# Nanobody design against a PepSY domain-containing protein

The target was a PepSY domain-containing protein from Betaproteobacteria.

Target sequence: MHTTLRLISALLLLSAAGAATAGPTCTNEPESQWIPEAEMTKRFQALGYKDDVKKLHVSKGKCWEIYGTDKQGRKVEVYFHPITGAIAEENVKN

Starting nanobody, numbered sequentially rather than by an antibody scheme: EVQLLESGGGEVQPGGSLRLSCAASGSRIEGQVLSWYRQAPGKQREWVSTILSGGYTLYAESVKGRFTISRDNAKNTLYLQMSSLRAEDTAVYYCARFKPGGGPPVHAEFYWGQGTLVTVKP

The predicted pose of the binder on its target:
């Protein structure tokens, strides 16, 4: 019987929730070399998202993670690559 | 081999202008994300400006309104037009290209030039 501690070590707990928070991986470069927060906000708006950013922060994978609203009024979570300005991932939150 | 070669640096008085060039070889710059960075003595390298693949431009607050990034795909060259130069703009300026292909691999790739010195004299 090797129902291992693996299943349990989980403890955790490693349930989908935790693992799922690992959005995309963007960069290992220092933040001094990134497109800064203010410019990423402008980029977000220039792509047609609404001018109502709820939250913007550095994600676990070192991306700019922006919560806002798309053109259709849907809540979105968008990850931007801080060097290239490209959308690395977009999730609609309903 | 991708290479980037900066030129156009030099000495200038406060309020003066310079145009920096970054000639690329080994691959085309069309459709790429291209940036300028600078490093003053004793400081870490800092972001100055980026032109995105679609042509959208971004600027550090400290240079907005004074610097203009552009590219010429036919000449495979990135430019930085600098005007209203100030003493704090004195630095080695580098152009950089992030390797295309989207999300970062375990070994993300940046291509750097060797830099060109801009000195704004008091």
């Amino acid at each position: 019987m090797h129902t291992t501690l693996r299943l349990i070590s989980a403890l955790l707990l490693l349930s989908a929730a935790g693992a799922a928070t690992a959005g995309p991986t963007c960069t290992n470069e220092p933040e001094s070399q990134w497109i800064p927060e203010a410019e990423m906000t402008k980029r977000f708006q220039a792509l047609g998202y609404k001018d109502d950013v709820k939250k913007l922060h550095v994600s676990k994978g070192k991306c700019w993670e922006i919560y806002g609203t798309d053109k259709q009024g849907r809540k979105v979570e968008v990850y931007f690559h801080p060097i290239t300005g490209a959308i690395a991932e977009e999730n609609v939150k309903n | 081999e991708v290479q980037l070669l900066e030129s156009g640096g030099g000495e200038v008085q406060p309020g003066g202008s310079l145009r920096l060039s970054c000639a690329a070889s080994g691959s085309r710059i069309e459709g790429q994300v291209l940036s300028w960075y600078r490093q003053a003595p004793g400081k870490q390298r800092e972001w100055v400006s980026t032109i995105l693949s679609g042509g959208y431009t971004l600027y550090a607050e400290s240079v907005k309104g004074r610097f203009t990034i552009s590219r010429d795909n036919a000449k495979n060259t990135l430019y930085l037009q600098m005007s209203s130069l100030r003493a704090e703009d004195t630095a080695v300026y580098y152009c950089a290209r992030f390797k295309p292909g989207g999300g970062p691999p375990v070994h993300a790739e940046f291509y750097w030039g060797q830099g060109t010195l801009v000195t704004v004299k008091p």

All structures and binding outcomes described here were computed predictions, not measurements.

## 1. L58I and G103N

The binder's Leu58, in CDR2, rested against target Ile35 and Glu39, while Gly103 in CDR3 had no lasting contact. The pair of replacements was predicted to impair binding, and the starting design remained the incumbent. The variant could not be placed reliably on the target. Isoleucine's branch near the backbone may have fitted poorly, or the loop may have needed glycine's flexibility.

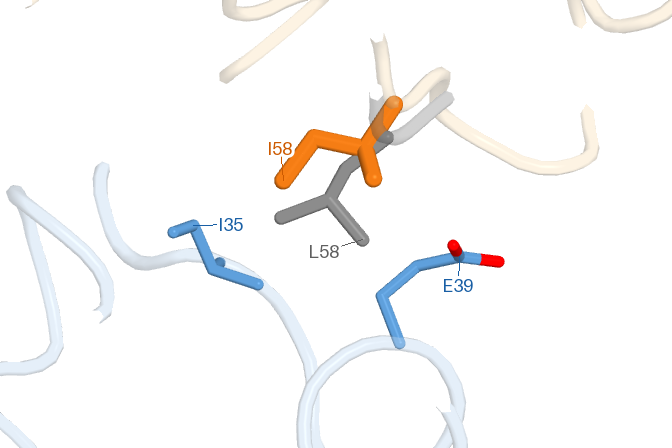
L58I beside target Ile35 and Glu39, with the old side chain gray, the new one orange and target residues blue. Dashes in these pictures mark polar contacts in a single prediction; the text counts only contacts that most of the models share.

## 2. V106M and F110I

In CDR3, Val106 grazed target Asn28, and Phe110 lay against target Glu29 and Ile83. These replacements were predicted to improve binding, and both were carried forward. Met106 reached target Ala88, and Ile110 kept phenylalanine's partners. Binder His107 gained contact with target Thr25, while binder Phe98 lost target His81. Methionine's longer nonpolar chain plausibly helped, although neither replacement was tried alone.

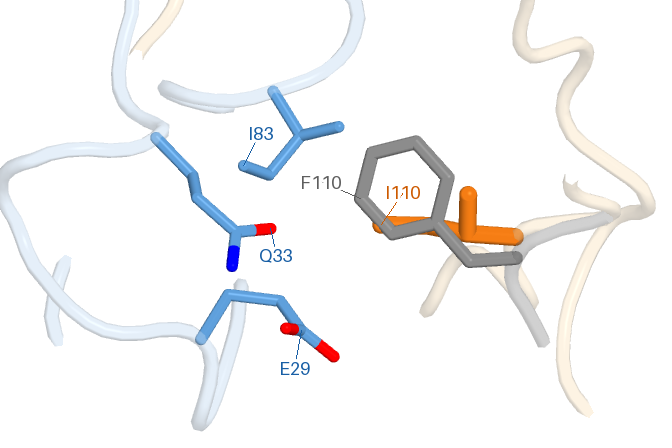
F110I with target Glu29, Gln33 and Ile83.

## 3. P105A

Pro105 in CDR3 sat against target Thr25. Alanine left predicted binding about the same, so the incumbent kept proline. The smaller residue only brushed that threonine, suggesting that the proline ring's contact contributed little.

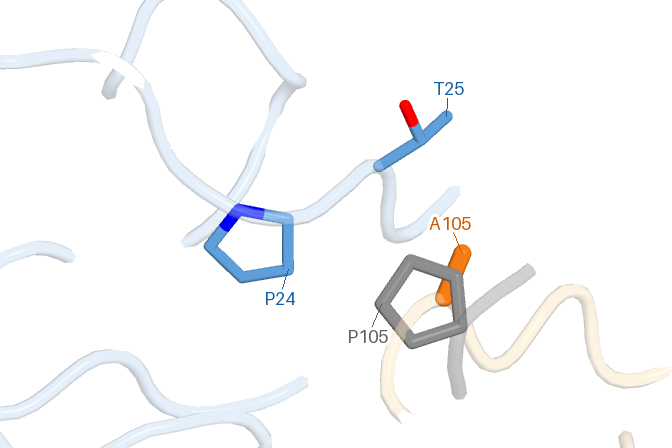
P105A near target Pro24 and Thr25.

## 4. L58Y and M106F

Binder Leu58 contacted target Ile35 and Glu39, and binder Met106 met target Ala88. The two aromatic replacements were predicted to impair binding severely and were dropped. No dependable complex emerged. Either rigid ring might have been too bulky for a site that had held an aliphatic chain.

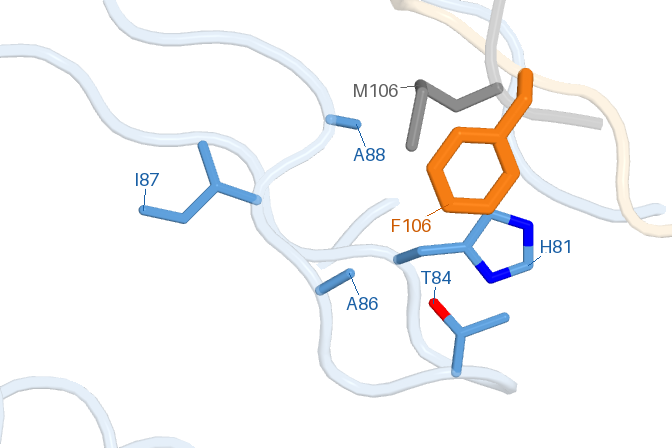
M106F among target His81, Thr84, Ile87 and Ala88.

## 5. L58Y and P105G

This trial changed binder Leu58, next to target Ile35 and Glu39, and binder Pro105, next to target Thr25. Predicted binding was greatly impaired, and the incumbent stood. The binder's position became uncertain. Tyr58, shared with trial 4, was a likely cause, though glycine could also have loosened CDR3.

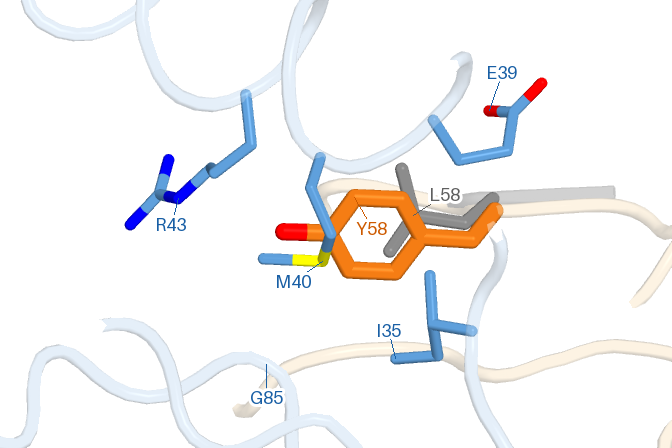
L58Y with target Ile35, Glu39, Met40 and Arg43.

## 6. V33I and L52I

Val33 in CDR1 touched target Thr84, and Leu52 in CDR2 lay along target Arg43. The two isoleucines were predicted to impair binding and were not kept. Both retained those partners, and binder Met106 gained target Cys26. However, binder Tyr59 lost its backbone hydrogen bond to target Glu39, binder Glu61 came close to that same negative charge, and binder His107 left target Thr25. These indirect changes may have accounted for the decline.

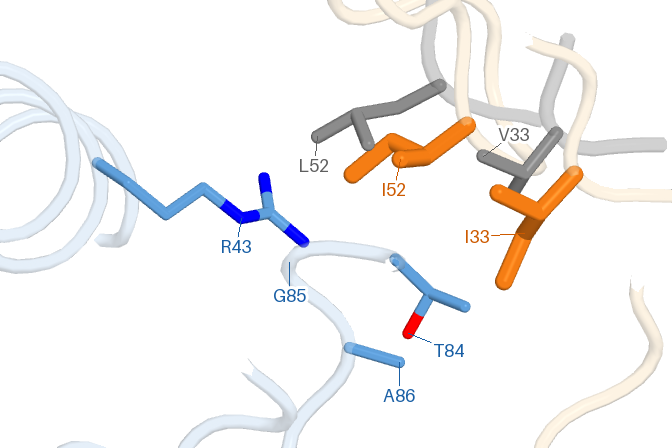
L52I and V33I near target Arg43, Thr84 and Gly85.

## 7. L52I and Y56R

Leu52 and Tyr56 in CDR2 both leaned on Arg43 in a target helix, and the tyrosine also met target Ala46. The combination was predicted to impair binding sharply, leaving the incumbent in place. There was no trustworthy model of the contacts, but repulsion between the new arginine and target Lys42 and Arg43 was a plausible contributor.

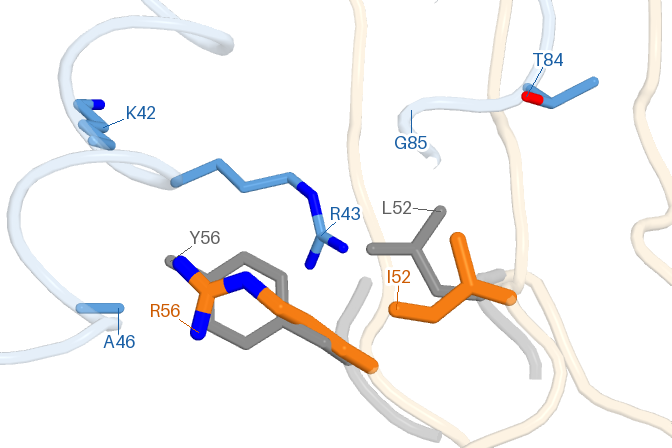
Y56R and L52I with target Lys42, Arg43 and Ala46.

## 8. Y56I

Binder Tyr56, against target Arg43 and Ala46, was replaced on its own. Isoleucine was predicted to impair binding, so tyrosine stayed. Ile56 only skimmed the arginine and no longer reached the alanine, and binder His107 lost target Thr25. The shorter side chain probably could not cover the helix surface as the ring had.

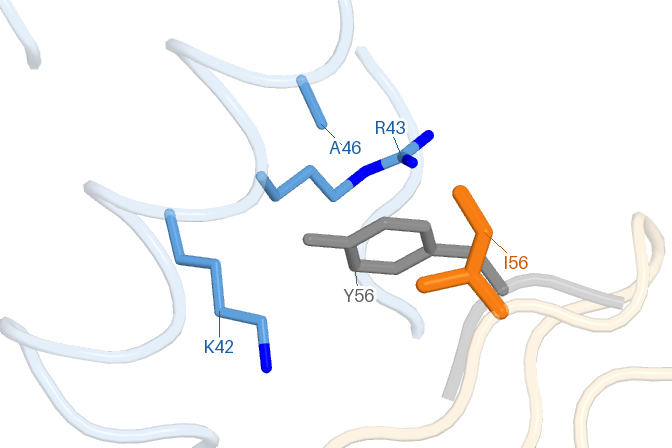
Y56I beside target Lys42, Arg43 and Ala46.

## 9. L58I and I110R

Binder Leu58 adjoined target Ile35 and Glu39, and binder Ile110 adjoined target Glu29 and Ile83. A large impairment of binding was predicted, and both replacements were discarded. The complex could not be modelled with confidence. Arginine could in principle have paired with the glutamate, but its charge may have been costly beside the target's isoleucine. L58I had also been part of the decline in trial 1.

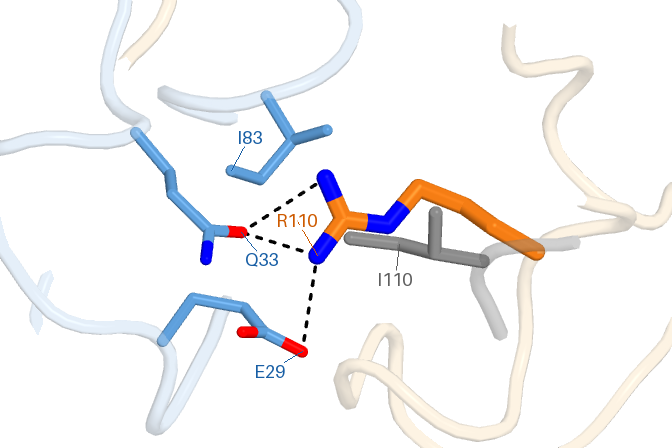
I110R near target Glu29, Gln33 and Ile83.

## 10. F98N and M106W

In CDR3, Phe98 covered target Ile83 and Thr84, and Met106 touched target Ala88. Together the replacements were predicted to impair binding heavily, and the incumbent held. No reliable arrangement was found. Asparagine likely gave up nonpolar contact and tryptophan may have crowded its site, but their effects could not be separated.

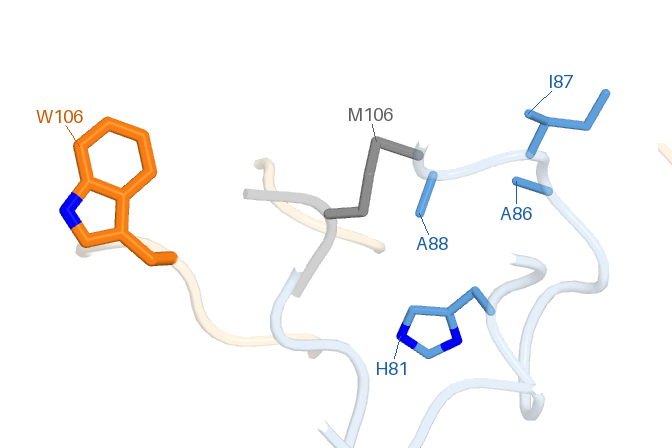
M106W, with the variant laid onto the earlier design's pose, near target His81, Ala86, Ile87 and Ala88.

## 11. T50Y and P105I

Thr50 in CDR2 made glancing contact with target Ile35, and binder Pro105 met target Thr25. This pair was predicted to impair binding strongly and was set aside. Its placement on the target was unresolved. Since position 105 had tolerated alanine, crowding by Tyr50 seemed the likelier cause, though a branched residue in the loop could also have mattered.

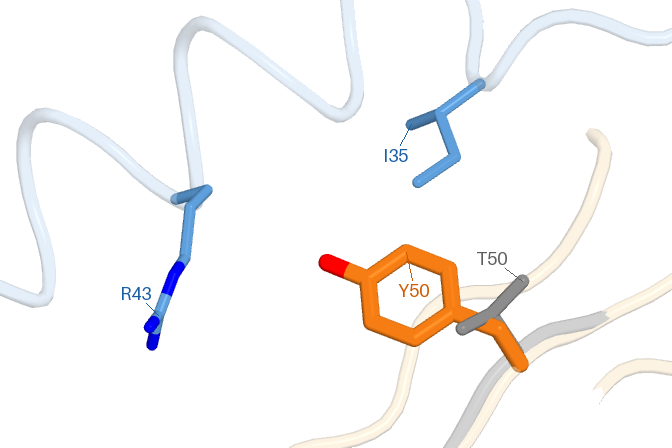
T50Y, with the variant laid onto the earlier design's pose, beside target Ile35 and Arg43.

## 12. F98W

Binder Phe98 lay over target Ile83 and Thr84. Tryptophan alone was predicted to impair binding greatly, so phenylalanine was retained. The variant had no well-defined binding position. Aromatic character was evidently not enough, and the larger indole probably exceeded the available space.

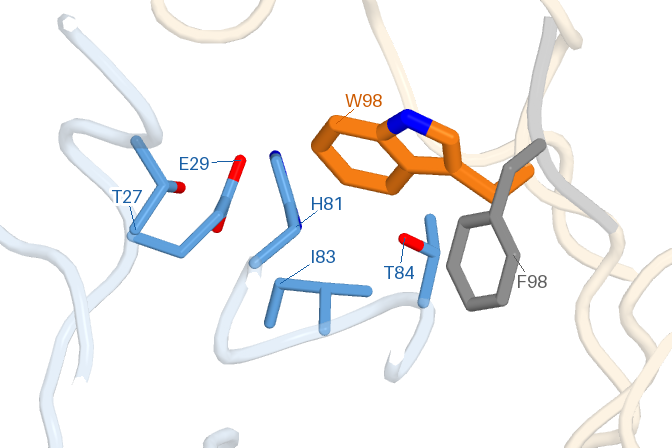
F98W among target Thr27, Glu29, His81, Ile83 and Thr84.

## 13. I110L

Binder Ile110 touched target Glu29 and Ile83. Its isomer leucine was predicted to impair binding and was not adopted. Leu110 kept the glutamate contact but lost the isoleucine, and binder His107 parted from target Thr25. With size and polarity essentially unchanged, side-chain shape was the likely explanation.

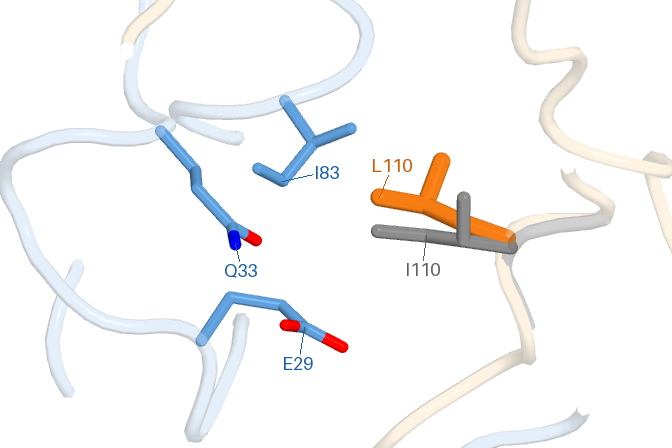
I110L, with the old binder laid onto the new pose, near target Glu29, Gln33 and Ile83.

## 14. S53E and P105N

Ser53 in CDR2 had no persistent target partner, while binder Pro105 rested on target Thr25. The replacements were predicted to improve binding, and the variant became the incumbent.

Glu53 still lacked a steady contact, and Asn105 touched the threonine only lightly. Around it, however, backbone-to-backbone hydrogen bonds appeared from binder Pro104 and Met106 to target Thr25, and from binder His107 to target Cys26. Binder Tyr56 lost target Arg43. Asparagine may have let CDR3 align with the target backbone in a way alanine had not, although a longer-range electrostatic contribution from Glu53 remained possible.

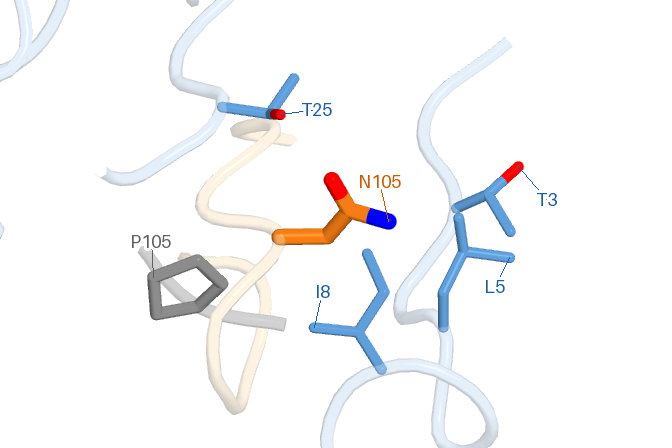
P105N, with the old binder laid onto the new pose, near target Thr3, Leu5, Ile8 and Thr25.

## 15. P100L

Pro100 in CDR3 made no consistent contact with the target. Leucine was predicted to improve binding and joined the incumbent. It brushed target His81 and Thr84, while hydrogen bonds from binder Tyr37 to target Gln33 and from binder His107 to target Cys26 disappeared. The contacts did not readily explain the gain, which may have come from freeing the backbone of proline's constraint.

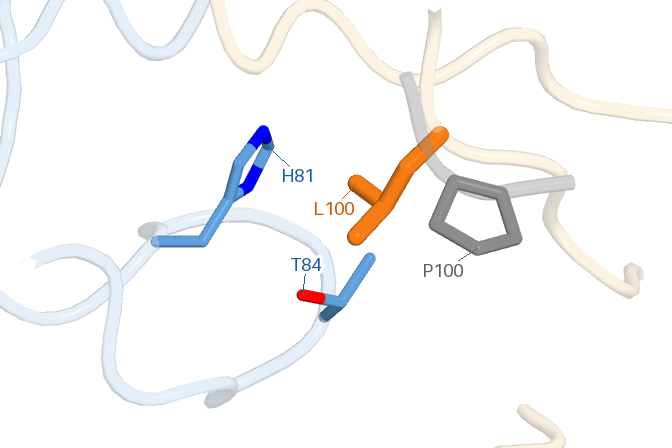
P100L beside target His81 and Thr84.

## 16. L58H and M106Q

Binder Leu58 sat against target Ile35 and Glu39. Binder Met106 touched target Ala88 and hydrogen-bonded through its backbone to target Thr25 and His81. The polar replacements were predicted to impair binding severely, and neither was kept.

The binder adopted a different pose. His58 hydrogen-bonded to the backbone of target Gln33 and Ile83 and contacted target Trp34, Ile35 and Ile83, while Gln106 paired backbones with target Glu90. Losing leucine's nonpolar fit may have destabilized the earlier arrangement, and the new bonds apparently did not compensate.

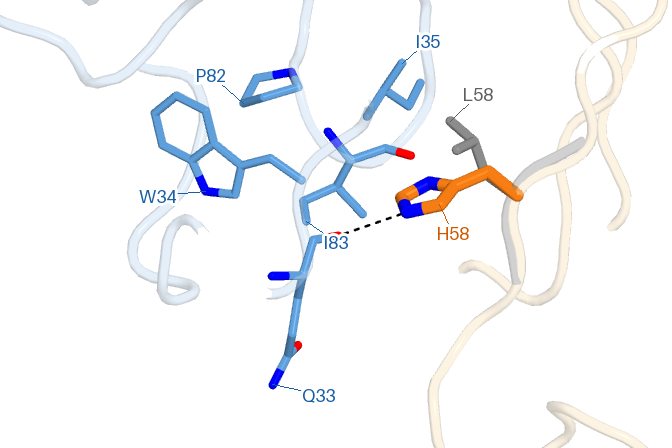
L58H, with the old binder laid onto the new pose, among target Gln33, Trp34, Ile35 and Ile83.

## 17. E53R and L58W

Binder Glu53 had no stable partner, whereas binder Leu58 contacted target Ile35 and Glu39. Predicted binding was sharply impaired, and the incumbent was unchanged. No convincing complex was obtained. Tryptophan may have overfilled the leucine site, and the charge reversal at position 53 could have added to the cost.

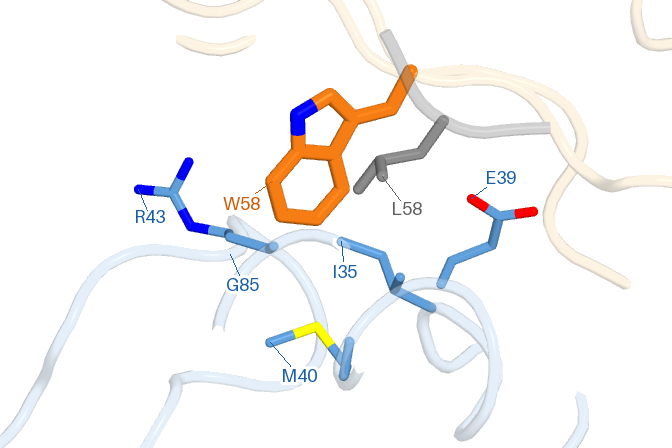
L58W with target Ile35, Glu39, Met40 and Arg43.

## 18. L52Q and M106H

Binder Leu52 lay along target Arg43, and binder Met106 engaged target Thr25, His81 and Ala88. Binding was predicted to be essentially unchanged, so the incumbent stayed. Gln52 kept the arginine contact and added hydrogen bonds to it and to the backbone of target Thr84 and Gly85. His106 preserved methionine's contacts. Binder Tyr56 regained target Arg43, but binder Leu58 lost target Ile35. That loss, or the cost of stripping water from polar groups, may have offset the new bonds.

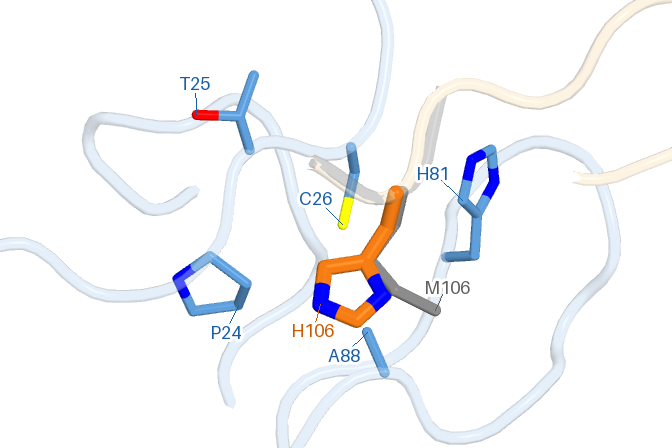
M106H near target Thr25, Cys26, His81 and Ala88.

## The final design

The best design was the incumbent from trial 15, carrying S53E, P100L, P105N, V106M and F110I. Together these were predicted to improve binding greatly over the start, and the interface was modelled with confidence.

Final sequence: EVQLLESGGGEVQPGGSLRLSCAASGSRIEGQVLSWYRQAPGKQREWVSTILEGGYTLYAESVKGRFTISRDNAKNTLYLQMSSLRAEDTAVYYCARFKLGGGPNMHAEIYWGQGTLVTVKP

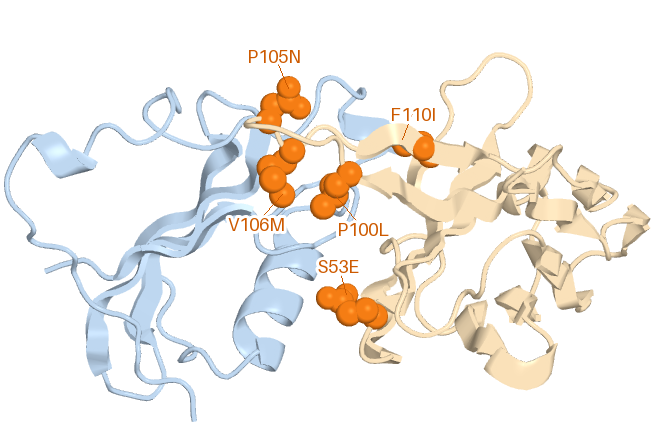
The whole final complex, with the target pale blue, the binder pale orange and side chains that differ from the start as orange spheres.

## What the predictions favored

The modelled interface included a framework patch that was never varied. Binder Tyr37, Arg45, Trp47 and Trp112 gathered around target Ser32 and Gln33, with Trp47 extending across target Trp34 to Pro36. Target Glu39 formed a salt bridge with binder Lys64 and a hydrogen bond with the backbone of binder Tyr59.

In the binder's CDRs, the predictions favored closely fitting, mostly nonpolar side chains: leucine at 58, tyrosine at 56, phenylalanine at 98 and isoleucine rather than leucine at 110. Every variant at 58 fared worse, although each also carried a second replacement. Methionine at 106 reached target Ala88, and histidine there was tolerated alongside glutamine at 52. CDR3 did better with leucine at 100, and with asparagine at 105 (tested only with Glu53), which accompanied backbone pairing at target Thr25.

The predictions disfavored tryptophan at 98 and isoleucine at 56. On the weaker evidence of paired replacements, they also argued against large aromatics at 50, 58 and 106, arginine at 56 and 110, and isoleucine at 33 and 52.